Biochemist: The target is a DUF5071 domain-containing protein from Streptomyces: MPDPTPAARSLSQAIDGGDSRQVNETTREFVEKLTFATADEILAMLEDVLTEDWMALPPWARNLAYRLACLQRPDDPQLLREAASDLLSFGPDWDTFAEDLKRRAAKLE

The starting design is a 75-residue minibinder: QSRREIRRLRARQIRKYAPRIEKLVDRLSPSYNKKKDKVIRLARAGDEDEAASAFRDLFSSMEAADALQVLDIIL

Modelled complex:
Amino acid sequence: MPDPTPAARSLSQAIDGGDSRQVNETTREFVEKLTFATADEILAMLEDVLTEDWMALPPWARNLAYRLACLQRPDDPQLLREAASDLLSFGPDWDTFAEDLKRRAAKLE
Amino acid sequence: QSRREIRRLRARQIRKYAPRIEKLVDRLSPSYNKKKDKVIRLARAGDEDEAASAFRDLFSSMEAADALQVLDIIL
């Protein structure tokens, strides 16, 4: 199954455990699973994992997940806004991308 | 939305952006070259399922930061 949820949980657990080798291995698995997951699978993973612990995934992991989902559904304004809101949580380096996503969402509505 | 459709999409993205992917991966590390060359060859040949499998294999061997740079090209 290409379900990224187990890989996301493994990554979260590896980060909590502090084992850098395990973090590297679970990071590679997570990236692989996301790359070949559908938008529905990605969004379900985000809901499941972040509902359990909103800090479970590091910022780069959430950003990657939303980027992949938005590229599969570029015409979904609600998704674009959800992704923008998440990007704004990580500081000014992402603000330009988040504003672009919000602008794109406004055009679709 | 099927997994097979996503794999074929990735293979076509790789073919479209092959020159940029080659340049980036060559700059990242020579250890990736064998797997990268296989990916590029299969994508250019239009062997989509094989290219997607080779791409997954390349990704599994890359450092996460390197893999993200490659994704930036195709996404």

How does it sit on the target?

Structural biologist: It is helical, and has no reliably predicted placement. All structures and binding effects here are computed and would need confirming by experiment. Each mutant is built on and compared with the best design so far, the baseline.

Biochemist: Would A64P be a gain or a loss for binding?

Structural biologist: Neither, as predicted, so the baseline stays. The mutant does adopt a defined pose, with Pro64 in helix 4 against target Asn24, Thr27 and Arg28.

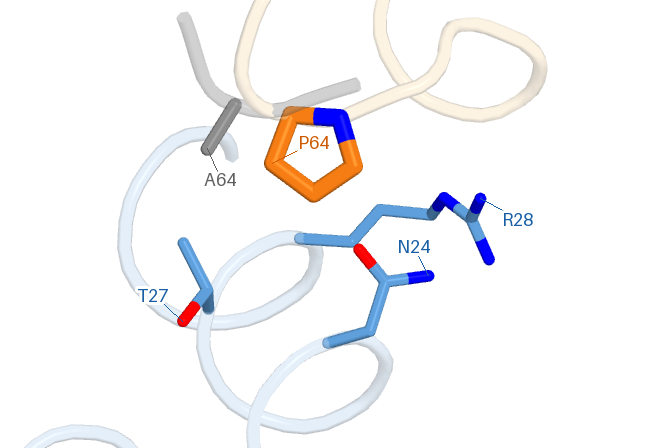
A64P near target Asn24, Thr27 and Arg28, with the old side chain gray, the new orange and target residues blue. In every panel, a dashed line is a polar contact in that particular model; the text follows the consensus of the predictions, so the two can differ.

Biochemist: How does Q1S/R3F/E63Y alter recognition of the target?

Structural biologist: Predicted recognition worsens. The mutations fall in two loops and helix 1, but neither design docks convincingly, so contacts cannot explain it.

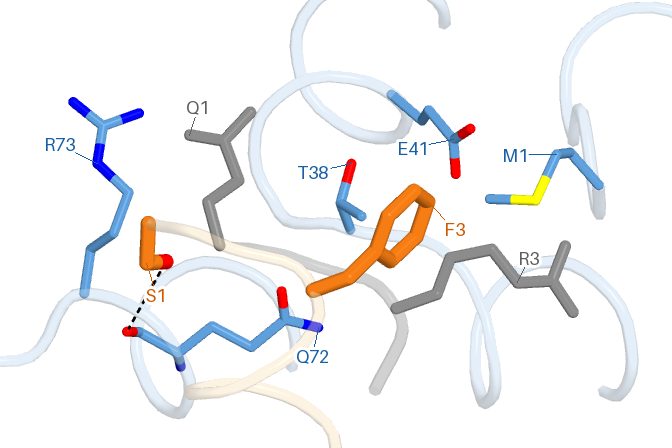
R3F and Q1S near target Met1, Thr38, Glu41 and Gln72, with the old binder overlaid on the new pose.

Biochemist: Does R56K cost us anything?

Structural biologist: No, predicted binding holds. This helix 3 swap keeps the positive charge, and the placement remains uncertain.

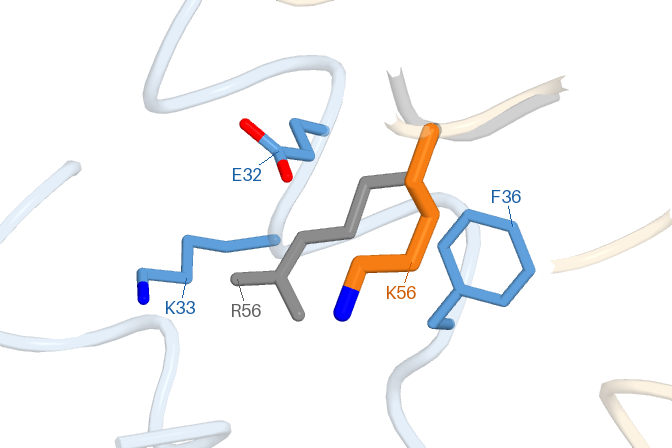
R56K near target Glu32, Lys33 and Phe36.

Biochemist: Does R10L make this a better binder?

Structural biologist: Yes, far better in the prediction, and it becomes the baseline. The binder now settles into place, with Leu10 in helix 1 against target Thr35 and Phe36. That largely nonpolar patch probably suits leucine better than a charged arginine, which is costly to bury.

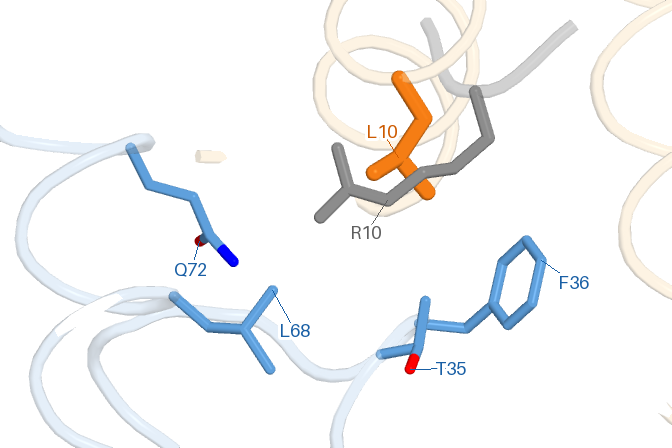
R10L near target Thr35, Phe36, Leu68 and Gln72.

Biochemist: Does S60T/M62L/D72A disrupt association?

Structural biologist: Yes, severely, as modelled. Binder Ser60 in helix 3 hydrogen-bonds to target Glu32 and, through its backbone, to Arg28; threonine merely rests against Glu32. Binder Asp72 in helix 4 gives up its salt bridge to target Arg67, while loop residue 62 grazes target Arg28 either way. The lost polar links are plausible causes.

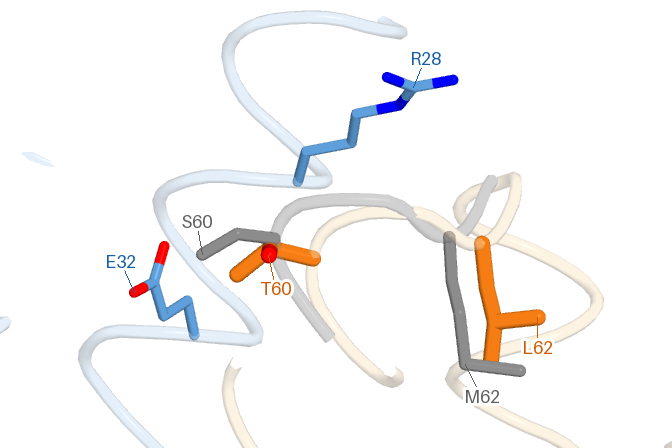
S60T and M62L near target Arg28 and Glu32.

Biochemist: With L10I/F59Y/D72L, is binding increased, decreased or unchanged?

Structural biologist: Greatly decreased, by prediction. Binder Ile10 keeps leucine's partners, and Tyr59 in helix 3 meets target Glu32 where phenylalanine skimmed Val31 and Thr35. The salt bridge to target Arg67 goes again, and binder Leu68 leaves target Val31. No single mutation can take the blame.

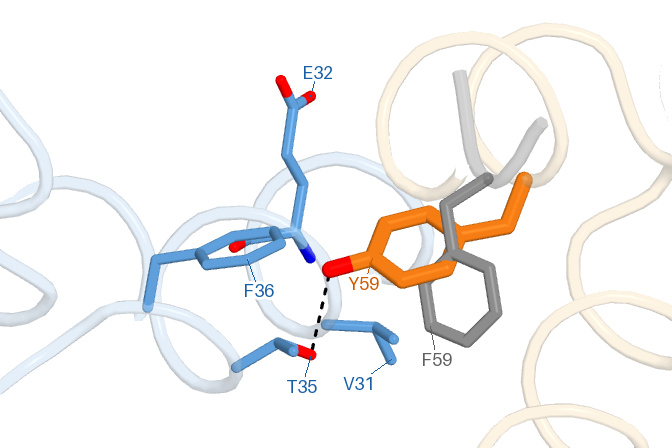
F59Y near target Val31, Glu32, Thr35 and Phe36.

Biochemist: Is D72A alone a gain or a loss?

Structural biologist: A predicted loss. Alanine hardly reaches target Arg67 and cannot pair with its charge, which suggests the salt bridge matters. The drop is smaller than with S60T/M62L/D72A, so the other two mutations together probably add harm there.

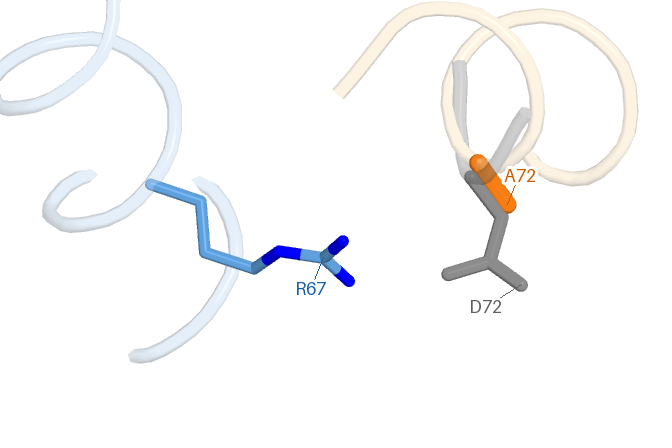
D72A near target Arg67.

Biochemist: How does R56S alter recognition?

Structural biologist: Computed recognition is unchanged. Serine loses arginine's salt bridge to target Glu32 but still meets Phe36, and binder Phe59 settles against target Thr35. This bridge seems dispensable, or the new packing offsets it. Arg56 stays in the baseline.

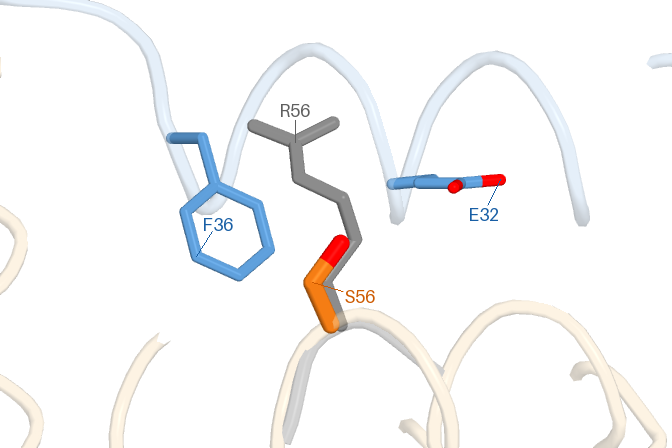
R56S near target Glu32 and Phe36.

Biochemist: Does A64Y cost any binding?

Structural biologist: Yes, predicted binding falls. Tyrosine keeps alanine's contacts with target Thr27 and Arg28 and adds Asn24, while binder Phe59 gains target Val31. Extra contacts don't explain a loss; perhaps the bulky ring fits awkwardly.

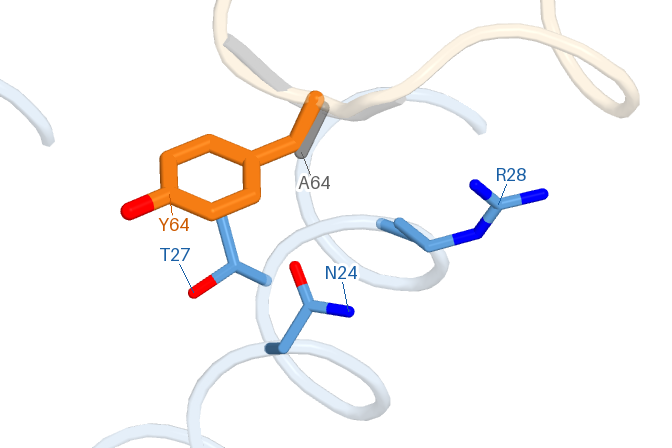
A64Y near target Asn24, Thr27 and Arg28.

Biochemist: Does R56M/S61Q/A64Q make a better binder?

Structural biologist: No, a far worse one is predicted. Binder Gln64 hydrogen-bonds to target Thr27 but stops packing against Arg28, which binder Gln61 only brushes. Target Glu32 loses both its salt bridge from binder Arg56 and its hydrogen bond from Ser60, possibly leaving that charge poorly satisfied.

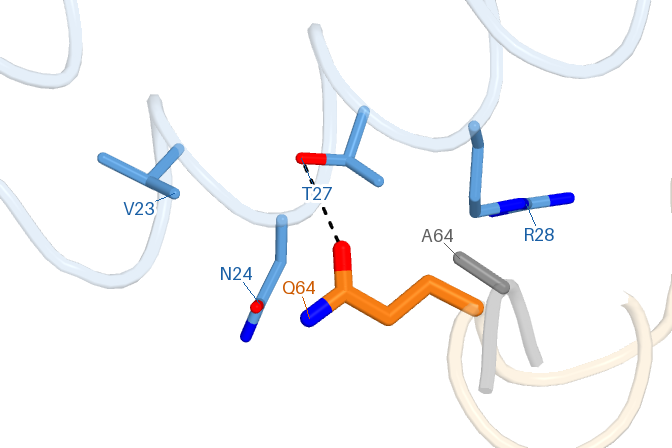
A64Q near target Val23, Asn24, Thr27 and Arg28.

Biochemist: Does R56N/F59D/S60T disrupt association?

Structural biologist: Yes, modelled association suffers badly, and no dependable pose remains. Both binder partners of target Glu32 change, and a negative charge replaces a nonpolar ring nearby. Repulsion is conceivable, but there are no contacts to check.

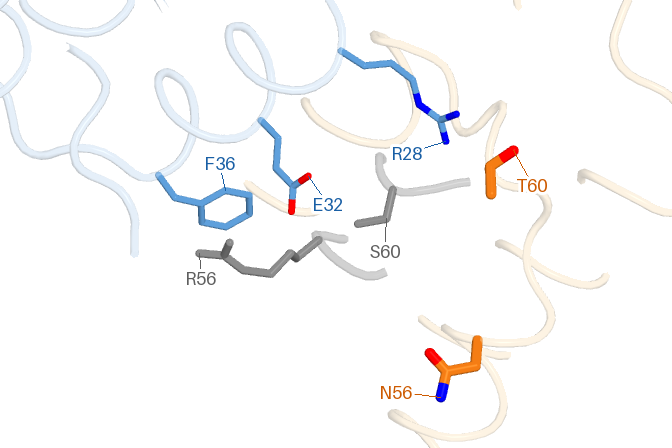
S60T and R56N near target Arg28, Glu32 and Phe36, with the mutant overlaid on the baseline's pose.

Biochemist: How would you classify the effect of L75Y on binding?

Structural biologist: As a large predicted decrease. The binder's terminal Leu75 nestles against target Arg67, Leu68 and Leu71; tyrosine trades that Leu71 for Leu64. Elsewhere some packing is gained, but binder Ser60 loses its hydrogen bond to target Glu32. The larger ring may shift the binder.

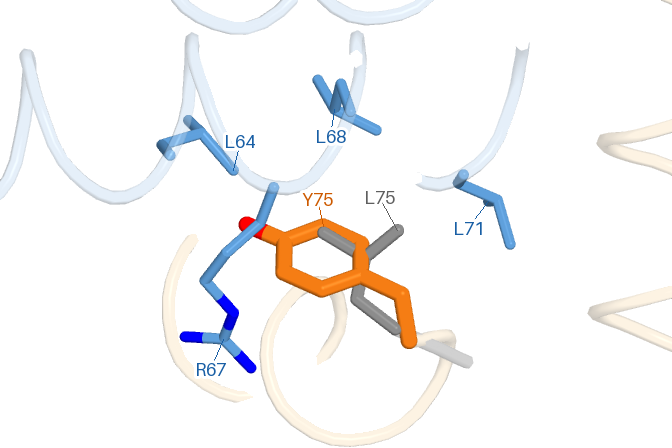
L75Y near target Leu64, Arg67, Leu68 and Leu71.

Biochemist: Would A64P be a gain or a loss on the present baseline?

Structural biologist: A predicted gain, and it joins R10L in the baseline. Proline adds target Asn24 to Thr27 and Arg28. Tyrosine does too, so the benefit more likely comes from a compact, rigid ring at the start of helix 4. Apparently it pays only once binder Leu10 is present.

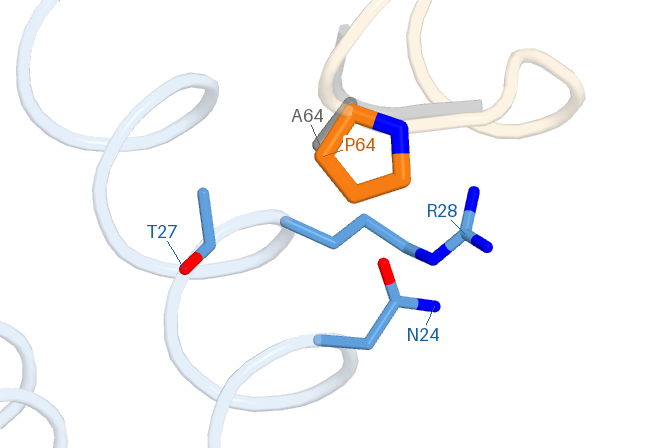
A64P near target Asn24, Thr27 and Arg28.

Biochemist: How does Q1S/I6V/F59L alter recognition?

Structural biologist: Predicted recognition improves, and all three carry forward. Binder Ser1 hydrogen-bonds to target Gln72, replacing glutamine's contacts with Thr38, Ala39 and Asp40. Binder Val6 keeps isoleucine's packing against target Phe36, Thr38 and Gln72. Binder residue 59 leaves target Val31 and just grazes Thr35, and binder Leu71 leaves target Leu64. These contacts don't readily explain the gain, and no mutation is isolated.

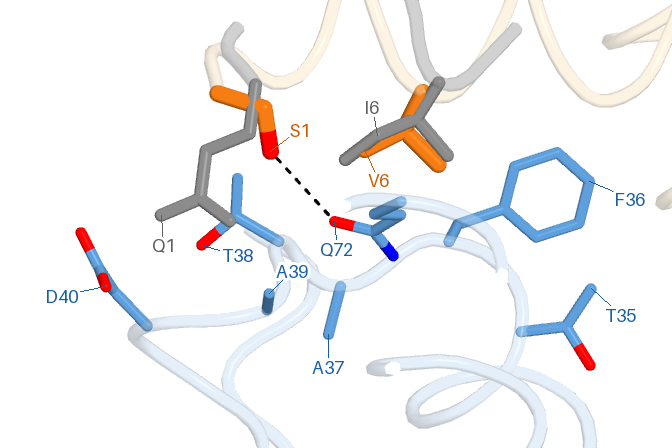
I6V and Q1S near target Phe36, Thr38, Ala39, Asp40 and Gln72.

Biochemist: Does L10M cost us anything?

Structural biologist: No, binding is expected to hold. Methionine covers the same target Thr35 and Phe36, consistent with a need for nonpolar bulk. The baseline keeps leucine.

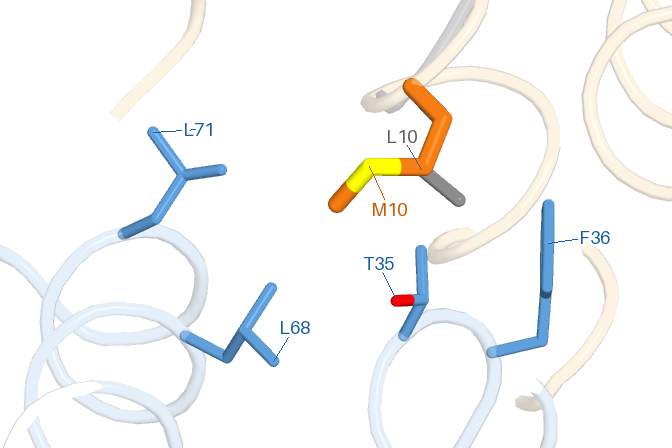
L10M near target Thr35, Phe36, Leu68 and Leu71.

Biochemist: Does L68I make the binder better?

Structural biologist: No, it is predicted to be about the same, so leucine stays. Either isomer reaches from helix 4 to target Val31 and Trp60. Binder Leu71 regains target Leu64 without evident benefit.

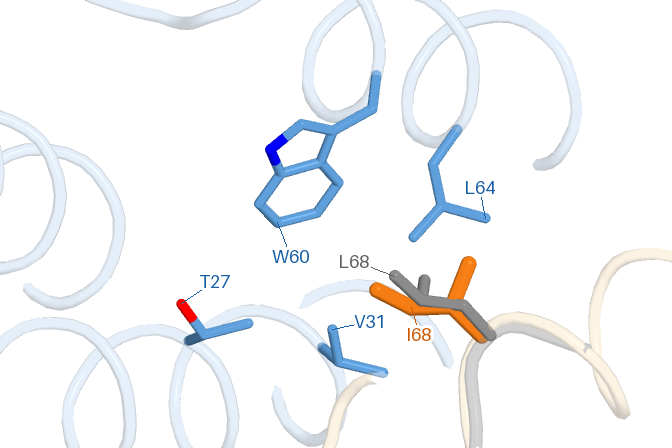
L68I near target Thr27, Val31, Trp60 and Leu64.

Biochemist: Does L75Y disrupt association on this baseline?

Structural biologist: Yes, computed association is again much weaker. Tyrosine once more exchanges target Leu71 for Leu64, this time without changes elsewhere, which points to a poor local fit.

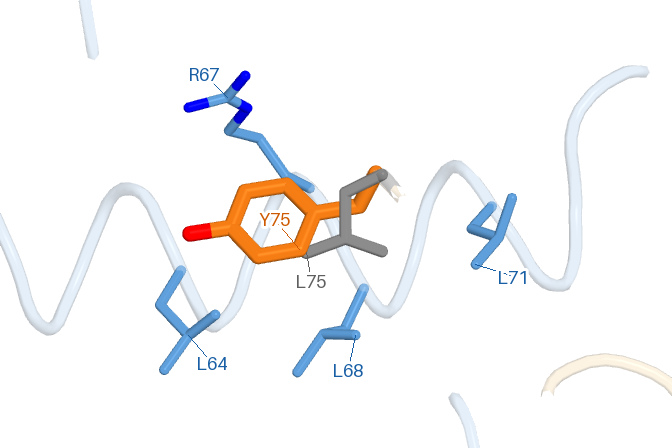
L75Y near target Leu64, Arg67, Leu68 and Leu71.

Biochemist: Is binding increased, decreased or unchanged with Q13W?

Structural biologist: Unchanged, as modelled, so glutamine stays. Both side chains lie against target Leu71 from helix 1, and the larger ring finds no new partner.

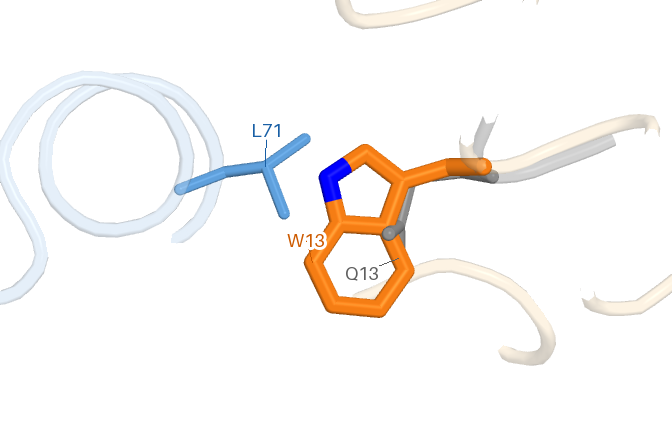
Q13W near target Leu71.

Biochemist: Would S1T/R3W/F55Q be a gain or a loss?

Structural biologist: A predicted loss. Binder Thr1 lacks serine's hydrogen bond to target Gln72. Binder Trp3 spreads over target Met1, Pro2, Thr38 and Glu41, but replaces arginine's salt bridge to Glu41 with a hydrogen bond. Binder residue 55 in helix 3 stays marginal to the interface, though losing its ring might weaken the fold. Any of these could contribute.

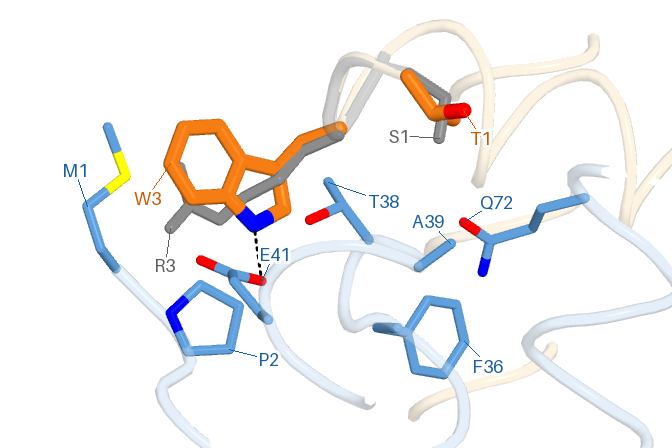
R3W and S1T near target Met1, Pro2, Thr38, Glu41 and Gln72.

Biochemist: Which design comes out best?

Structural biologist: The one carrying Q1S/I6V/R10L/F59L/A64P, which has a confidently modelled interface and far better predicted binding than the start: SSRREVRRLLARQIRKYAPRIEKLVDRLSPSYNKKKDKVIRLARAGDEDEAASAFRDLLSSMEPADALQVLDIIL

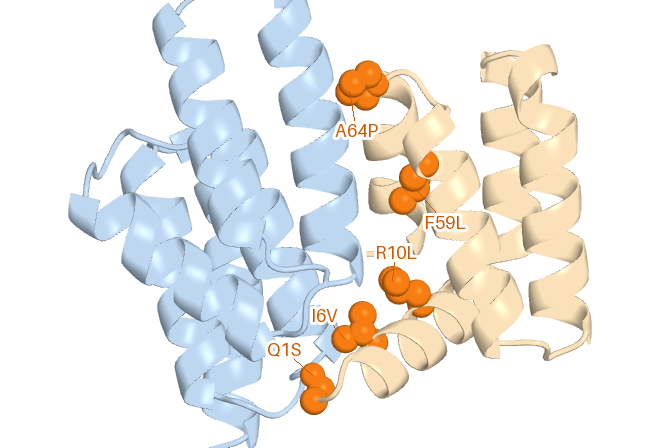
The final complex, with the target pale blue, the binder pale orange and side chains that differ from the start as orange spheres.

Biochemist: So what does this target want from a binder?

Structural biologist: The predictions favor leucine or methionine at binder position 10, against target Thr35 and Phe36, and leucine at 75, against target Arg67, Leu68 and Leu71. They also favor binder Asp72 paired with target Arg67 and, once the binder is anchored, Pro64 against target Asn24, Thr27 and Arg28.

Binder Ser60 near target Arg28, Arg3 opposite target Glu41 and Ser1 opposite target Gln72 look worth keeping, though that evidence comes only from combined mutations. The binder tolerates serine at 56, isoleucine at 68 and tryptophan at 13.

The predictions argue against arginine at 10, tyrosine at 64 or 75, removing the charge at 72 and, more tentatively, stripping target Glu32 of both polar partners. A larger side chain that touches more of this target does not necessarily improve predicted binding.